# Designing a nanobody against a Bacillaceae DNA-entry nuclease

The target was DNA-entry nuclease from Bacillaceae.

Target sequence: MNEPLQELLTEHIPIQYYDNGWMMYHPYFHPNHMKKYSDSDCEYLCKYYEIDGVELMSLALGRPPKSIVQKIHILKKNNLYEHYKNLNKHWL

Starting nanobody, numbered sequentially along the chain: QVQLVESGGGLVQAGGSLRLSCAASGRPLTGFAVGWFRQAQGKEREFVATIIWFNGSTYYTNSVKGRFTISRDDATNTVYLQMNSLKPEDTAIYYCAAGRLSPDLDFSNEKDYNYWGQGTQVTVSS

The predicted pose of the binder on its target:
């Protein structure tokens, strides 16, 4: 039996998209929307954003794609993007 | 890039238990579904169980529901499959797999999983 991720929608809330194909806010996929980014969130975001792309990063952090891009912009403006990207924490 | 290494397979009597481990390395699995497939000799590889990393949701094939439990440990980047009440028909090579999340990911379709381990043999004797 096929069980796509969309079958996780307990209230059958439809997924909506902006014209550019990015998912709009959805309570199931974006449970961390409007919550503060932790240092760990920022490290993950900055290290893997270019590898994963905005859509996967959105699902991984539970935040809309628009929020992901806005956070990246803020981190770059504040000279923190490279700081987090280069933190010396290793996954084994 | 993600490397997956299974362990914990072996020979066990019917009715017994085993716990499989899948250690992931290379990166955190936050944006992944991680699960188990199995392949009995002469059969196609079939879905067993999957866990969605970020929210902990779990899915099982019907034949293992109530007997197998999938879980994860963030601290060790490891997925476990606790297999209880084992039957001879559970005999197979068990593979750990990780797939990138998307809204249309099919948990039971092995082609939606991007990374695979080498497999660990589980043999259940009667």
């Amino acid at each position: 039996m096929n069980e796509p991720l969309q079958e996780l929608l307990t209230e059958h809330i439809p997924i909506q998209y902006y014209d550019n194909g990015w998912m709009m806010y959805h309570p199931y996929f974006h449970p961390n929307h409007m919550k503060k980014y932790s240092d760990s969130d920022c490290e993950y975001l900055c290290k893997y954003y270019e590898i994963d792309g905005v859509e996967l990063m959105s699902l991984a952090l539970g935040r809309p794609p628009k929020s992901i891009v806005q956070k990246i912009h803020i981190l770059k403006k504040n000279n923190l993007y490279e700081h987090y990207k280069n933190l010396n924490k290793h996954w084994l | 890039q993600v490397q997956l290494v299974e362990s914990g397979g072996g020979l066990v009597q019917a009715g017994g238990s085993l716990r499989l481990s899948c250690a992931a390395s290379g990166r955190p699995l936050t944006g992944f579904a991680v699960g188990w497939f199995r392949q009995a000799q002469g059969k196609e590889r079939e879905f067993v169980a999957t866990i969605i990393w970020f929210n902990g949701s779990t899915y099982y094939t019907n034949s293992v529901k109530g007997r197998f439990t999938i879980s994860r440990d963030d601290a060790t980047n490891t997925v476990y499959l606790q297999m209880n009440s084992l039957k001879p028909e559970d005999t197979a090579i068990y593979y750990c797999a990780a797939g990138r999340l998307s809204p249309d990911l099919d948990f039971s379709n092995e082609k939606d999983y991007n990374y695979w381990g080498q497999g660990t043999q589980v043999t259940v004797s009667s």

All structures here were computer models, and every binding outcome was predicted from them rather than measured.

## Across the CDR loops

The first mutant, Gly26Met/Pro28Tyr/Thr30Met/Leu105Met, was predicted to be deleterious. It enlarged three CDR1 side chains and swapped a CDR3 leucine for a more flexible methionine. Neither it nor the starting nanobody docked convincingly, so no contact could explain the loss.

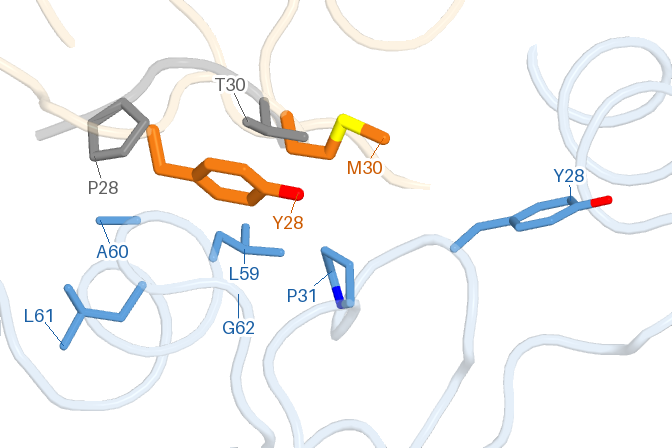
Pro28Tyr and Thr30Met near target Tyr28 and Leu59 to Gly62, with the old binder laid onto the new pose (old side chains gray, new ones orange, target residues blue). Throughout, dashed lines are the polar contacts of just the one model drawn; the discussion ignores those that don't recur across predictions.

Arg27Met/Gly31Tyr/Ser102Ile/Asp106Leu also had a deleterious predicted effect. These changes removed two charges and made CDR1 and CDR3 more hydrophobic, but the extra nonpolar surface brought no reliable binding mode.

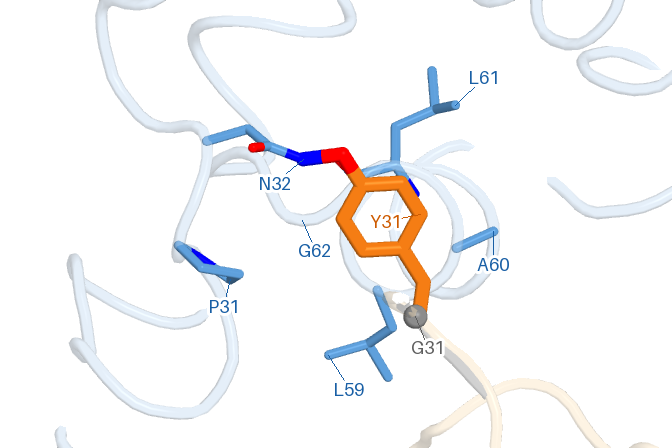
Gly31Tyr near target Pro31, Asn32 and Leu59 to Gly62, with the old binder laid onto the new pose.

In CDR2, Asn55Ala was predicted to be deleterious. Alanine lacks the amide's hydrogen-bonding groups, though with the pose uncertain, what the asparagine had contributed was unclear.

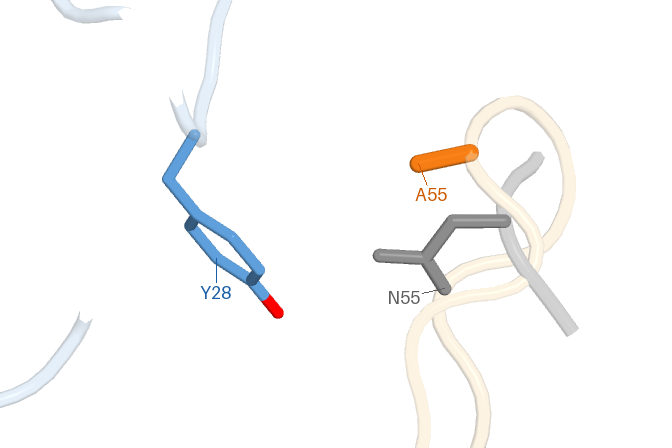
Asn55Ala beside target Tyr28.

The prediction for Gly26Tyr/Gly31His/Ser102Asp/Leu105Ile was deleterious. Replacing two CDR1 glycines with ring-bearing residues could have restricted the loop, but CDR3 changed too, and the models gave no dependable contacts to judge by.

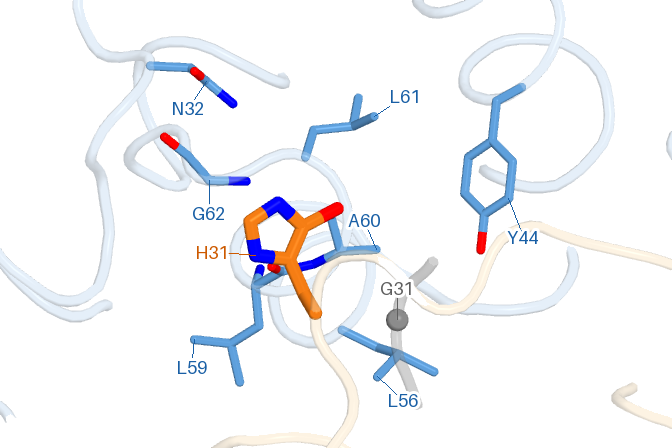
Gly31His with target Tyr44, Leu56, Leu59 and Ala60.

Pro28Trp/Leu101Tyr/Pro103Trp/Leu105Tyr was likewise predicted to be deleterious. It put one aromatic in CDR1 and three in CDR3, at the cost of two prolines. Large rings can bury much surface, yet these found no well-defined site.

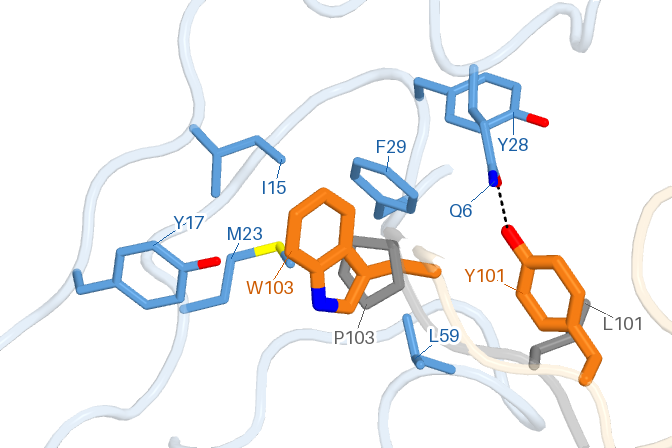
Pro103Trp and Leu101Tyr with target Tyr17, Met23, Phe29 and Leu59.

Taken alone, Arg27Met was predicted to be deleterious. Methionine kept a long side chain in CDR1 but lost the charge and hydrogen-bond donors. That suggested the guanidinium mattered, although no partner for it could yet be identified.

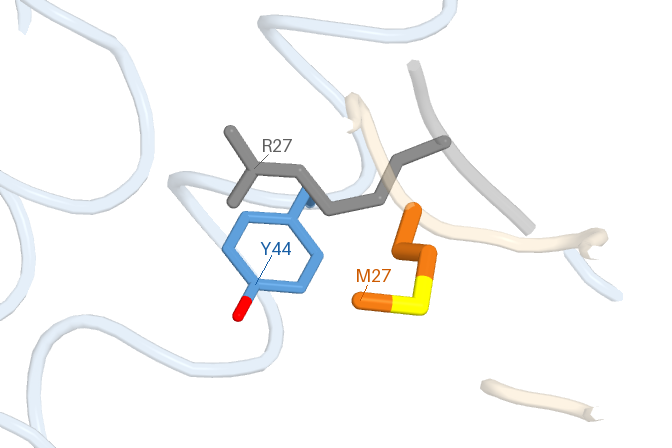
Arg27Met near target Tyr44, with the old binder laid onto the new pose.

Ser102Met, in CDR3, came out neutral in the prediction. The longer, nonpolar side chain left the docking unresolved, and the change was not kept.

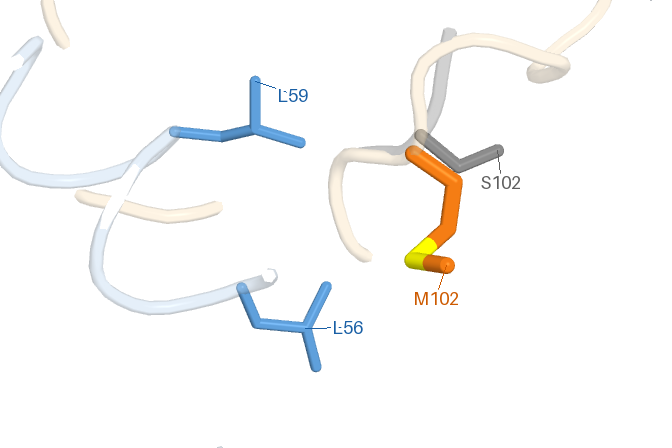
Ser102Met beside target Leu56 and Leu59.

Further along CDR3, Leu105Phe was predicted to be deleterious, for reasons the uncertain pose did not reveal. The starting nanobody remained the parent sequence.

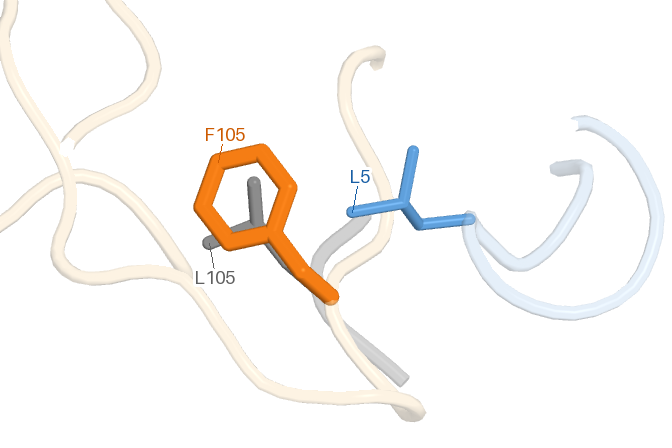
Leu105Phe beside target Leu5.

## CDR2 and CDR3

Phe54Ser, in CDR2, was predicted to be strongly beneficial. The nanobody now adopted a credible pose, with Ser54 just grazing Leu59 and Ala60 on a target helix. So light a contact seemed unlikely to supply the gain itself. More plausibly, the phenyl ring had been too bulky to let the loops settle against this surface. This mutant became the parent sequence.

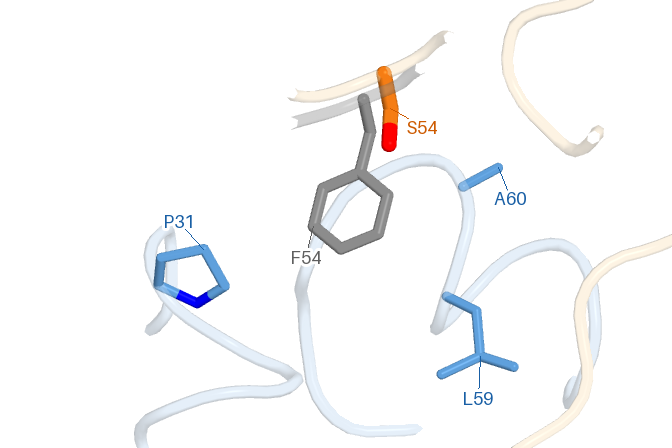
Phe54Ser with target Pro31, Leu59 and Ala60.

Ser54Tyr/Pro103Val/Leu105Tyr/Phe107Val was predicted to be strongly deleterious, and the defined pose disappeared. In the parent sequence, CDR3 had rested Pro103 against target Met23, Phe29 and Leu59 and Phe107 against target Leu5, while Leu105 brushed target Pro4 to Gln6. Returning a ring to position 54 may have restored the obstruction, but disturbing these CDR3 contacts could also have been responsible.

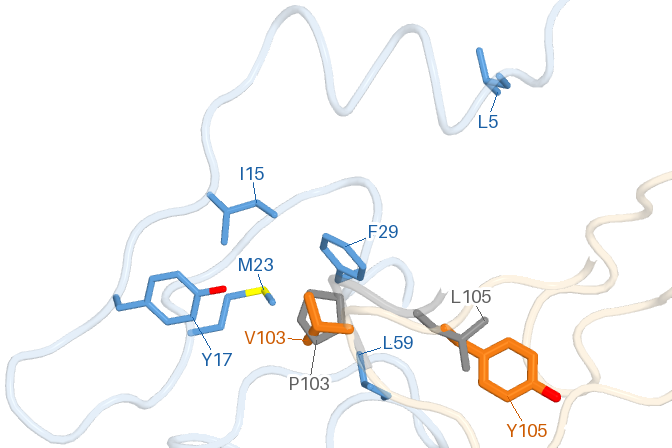
Pro103Val and Leu105Tyr with target Leu5, Met23, Phe29 and Leu59.

## CDR1 and the neighboring loops

A beneficial effect was predicted for Gly31Pro in CDR1. Glycine had made a backbone hydrogen bond to target Tyr44, whereas proline, which has no amide hydrogen, lay against target Tyr44 and Leu56. The pose shifted, and binder Phe107 lost its packing with target Leu5. A compact nonpolar ring, perhaps also stiffening the loop, apparently outweighed both losses. Pro31 was carried forward.

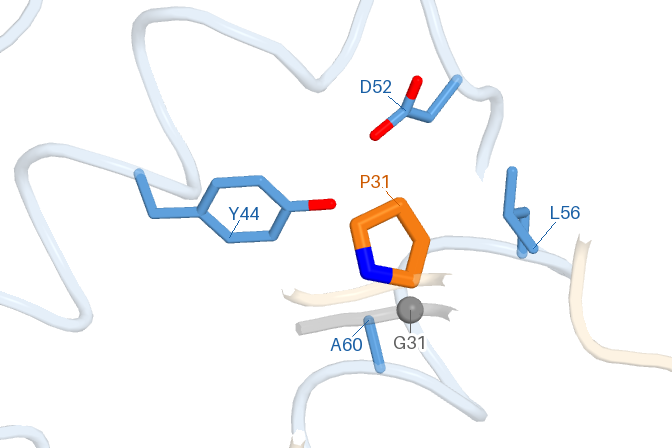
Gly31Pro with target Tyr44, Asp52, Leu56 and Ala60.

Ser102Pro, in CDR3, was predicted to be strongly deleterious. Serine had only skimmed target Leu59, yet the mutant no longer docked reliably. Since methionine had been tolerated here, albeit before there was a clear pose, the backbone was the likelier problem. A second proline directly before Pro103 may have forced the loop out of shape.

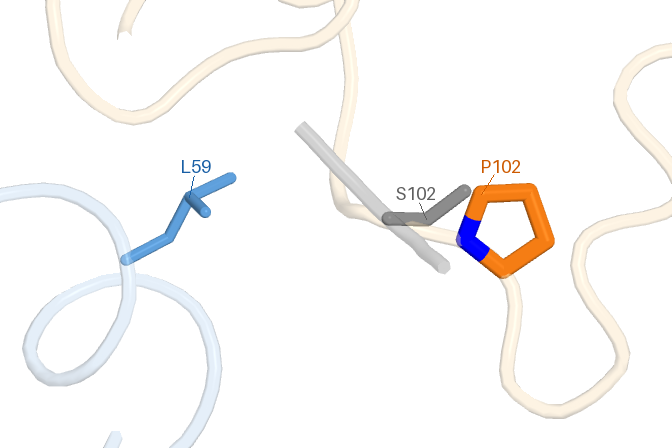
Ser102Pro beside target Leu59.

Thr30Leu/Arg100Lys/Asp106Ser/Phe107Tyr was predicted to be beneficial and became the parent sequence. In CDR1, Leu30 kept threonine's contacts with target Tyr44 and Ala60 and also reached Trp91, a good setting for a longer aliphatic side chain. In CDR3, Lys100 lay against target Leu56 as arginine had. Ser106, like the aspartate, had no lasting partner, while Tyr107 gained a glancing contact with target Gln6.

The pose moved again, bringing binder Pro103 against target Phe29 and taking binder Pro31 off target Tyr44. The tryptophan contact was an attractive explanation, but none of the four changes was tested alone.

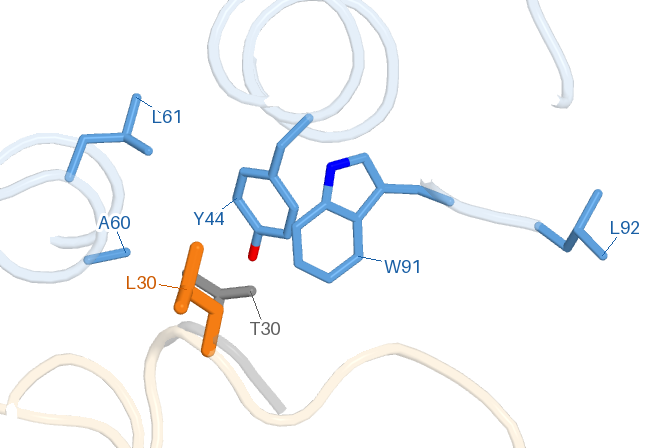
Thr30Leu with target Tyr44, Ala60, Leu61 and Trp91.

For Arg27Val/Leu30Phe/Ser54Pro/Leu101Ile, the prediction was strongly deleterious. No trustworthy pose remained after all four interface residues were replaced. Arg27 had formed a salt bridge with target Asp52, hydrogen-bonded to Tyr44 and stacked against Tyr48, a combination that a short, uncharged valine could not reproduce. Leu30 had sat among target Tyr44, Ala60 and Trp91, Ser54 against target Ala60, and Leu101 against target Leu59. Losing the arginine was a plausible cause, consistent with Arg27Met, though the blame could not be apportioned.

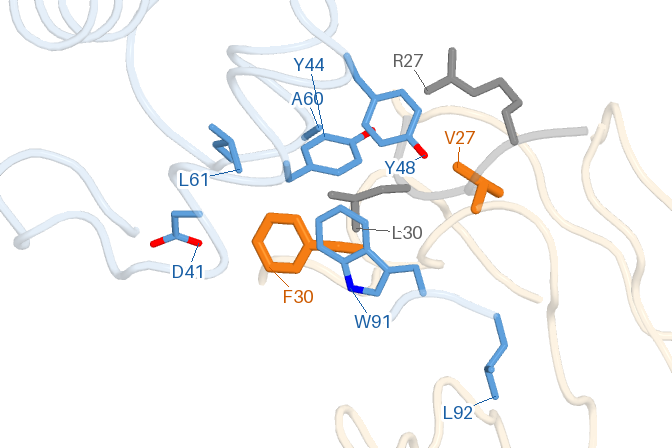
Leu30Phe and Arg27Val with target Tyr44, Tyr48, Ala60 and Trp91.

By itself, Leu30Phe was predicted to be deleterious, though less severely. The ring still met target Tyr44 and Trp91 but exchanged Ala60 for Leu61. Elsewhere, binder Pro103 and Leu105 gained backbone hydrogen bonds to the backbone of target Gln6 and Leu5, respectively. These did not rescue the mutant, which suggested that the flat, rigid ring fitted the site less well than leucine.

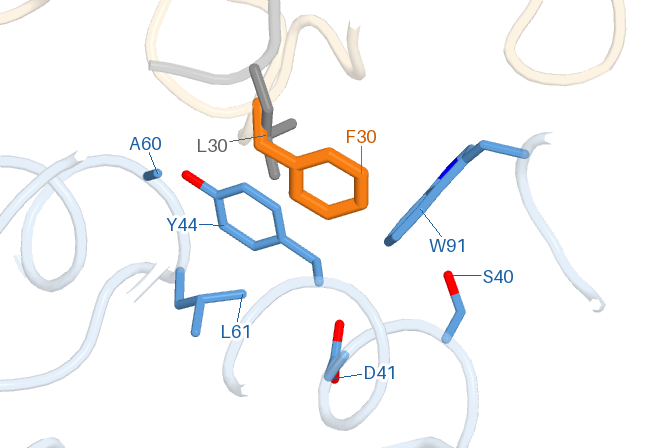
Leu30Phe with target Tyr44, Ala60, Leu61 and Trp91.

## The contacts of CDR2 and CDR3

Leu30Ile/Ser57Gly/Pro103Arg/Leu105His was predicted to be deleterious. Ile30 kept all of leucine's partners, and His105 brushed target Gln6 as before. In CDR2, Gly57 gave up serine's faint contact with target Tyr28. Arg103 retained proline's packing against target Met23 and Phe29, and added packing and a hydrogen bond with Tyr17, plus a backbone hydrogen bond to Gln6. The richer contacts did not explain the loss. Possible costs were a looser CDR3 without its proline and a charge placed against a largely nonpolar patch.

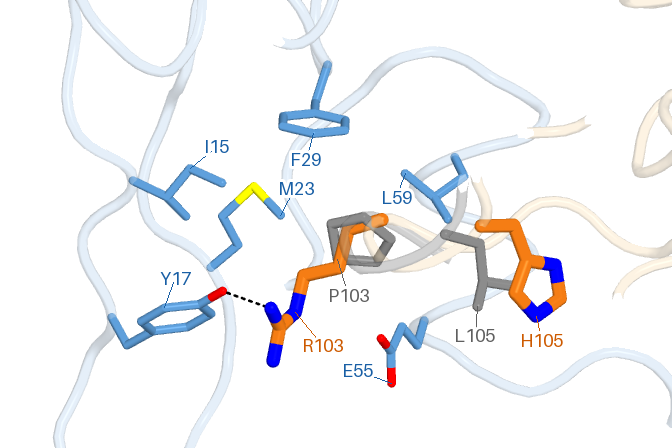
Pro103Arg and Leu105His with target Tyr17, Met23, Phe29 and Leu59.

Ser57Gly alone was predicted to be neutral and was not retained. The light touch on target Tyr28 vanished again, so it seemed dispensable, and the previous mutant's loss probably came from its other changes.

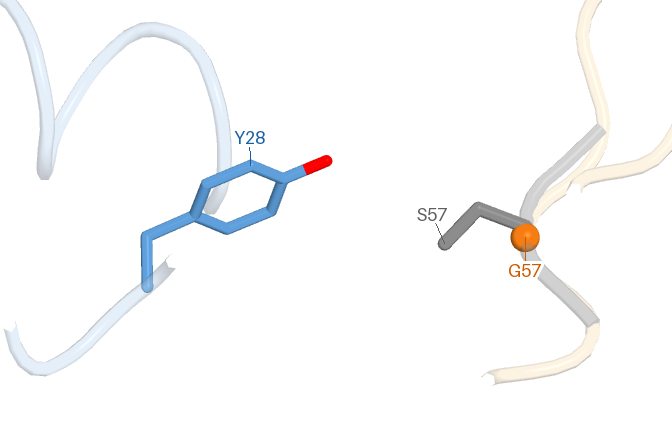
Ser57Gly beside target Tyr28.

## CDR1 against the target's helical face

Pro31Leu was predicted to be strongly deleterious. Where proline had sat on target Leu56, leucine lay against Asp52, and the neighboring binder Leu30 lost contact with target Trp91. A nonpolar side chain is a poor partner for a carboxylate, and the disturbance next door suggested that proline had also been holding CDR1 in shape.

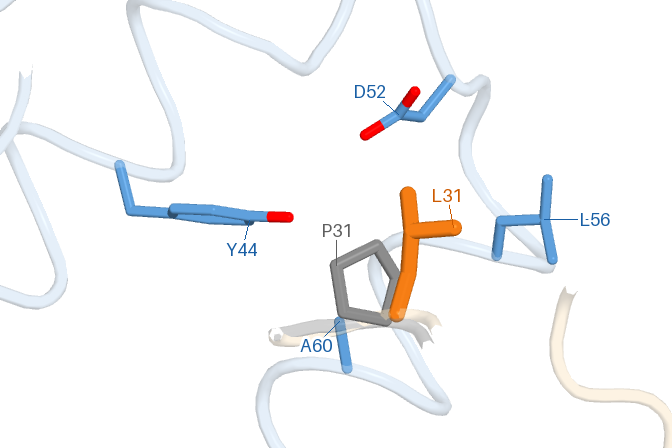
Pro31Leu with target Tyr44, Asp52, Leu56 and Ala60.

With Pro31Lys, the predicted effect was also strongly deleterious. The packing on target Leu56 gave way to an unresolved pose, even though target Asp52 offered a negative charge nearby. Together with the leucine and the original glycine, this pointed to a site suited to a compact, constrained residue, with little room for a long one.

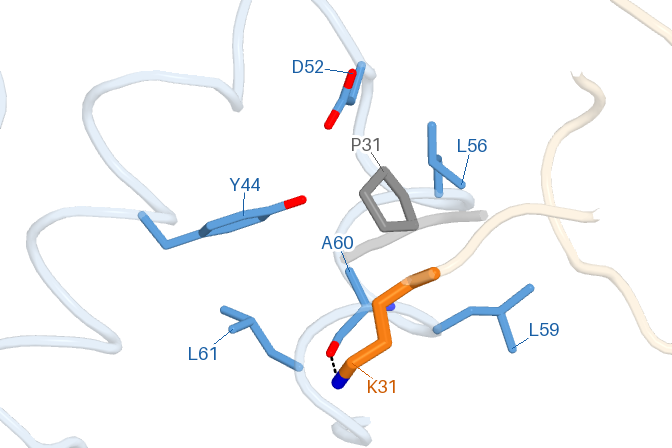
Pro31Lys with target Tyr44, Asp52, Leu56 and Leu59.

## What the target asks of a binder

The best design carried Thr30Leu/Gly31Pro/Phe54Ser/Arg100Lys/Asp106Ser/Phe107Tyr. It had a confidently modeled interface and was predicted to bind far better than the starting nanobody.

Its sequence: QVQLVESGGGLVQAGGSLRLSCAASGRPLLPFAVGWFRQAQGKEREFVATIIWSNGSTYYTNSVKGRFTISRDDATNTVYLQMNSLKPEDTAIYYCAAGKLSPDLSYSNEKDYNYWGQGTQVTVSS

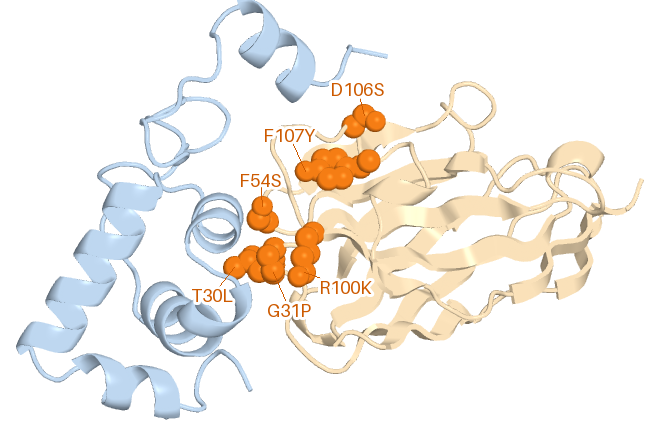
The whole final complex, with the target pale blue, the binder pale orange and the side chains that differ from the start as orange spheres.

The predictions favored a mostly nonpolar interface with one charged anchor in CDR1. That anchor was binder Arg27, engaging target Asp52, Tyr44 and Tyr48. Beside it, binder Pro28 lay against target Tyr44, Tyr48 and Trp91. Position 30 did best with leucine, reaching target Tyr44, Ala60 and Trp91, and position 31 with proline on target Leu56.

In CDR2, the models favored a small residue at position 54, next to target Ala60, while binder Tyr59 rested on target Pro4. CDR3 supplied further packing, with Lys100 on target Leu56, Leu101 on target Leu59, and Pro103 on target Met23 and Phe29, although these three positions were never varied singly.

The changes to avoid, on these predictions, were removing the charge at binder position 27, putting phenylalanine at 30 or 54, putting a long side chain at 31, and putting proline at 102. Extra bulk or extra hydrogen bonds did not ensure a predicted gain, and the largest single improvement came from making a side chain smaller.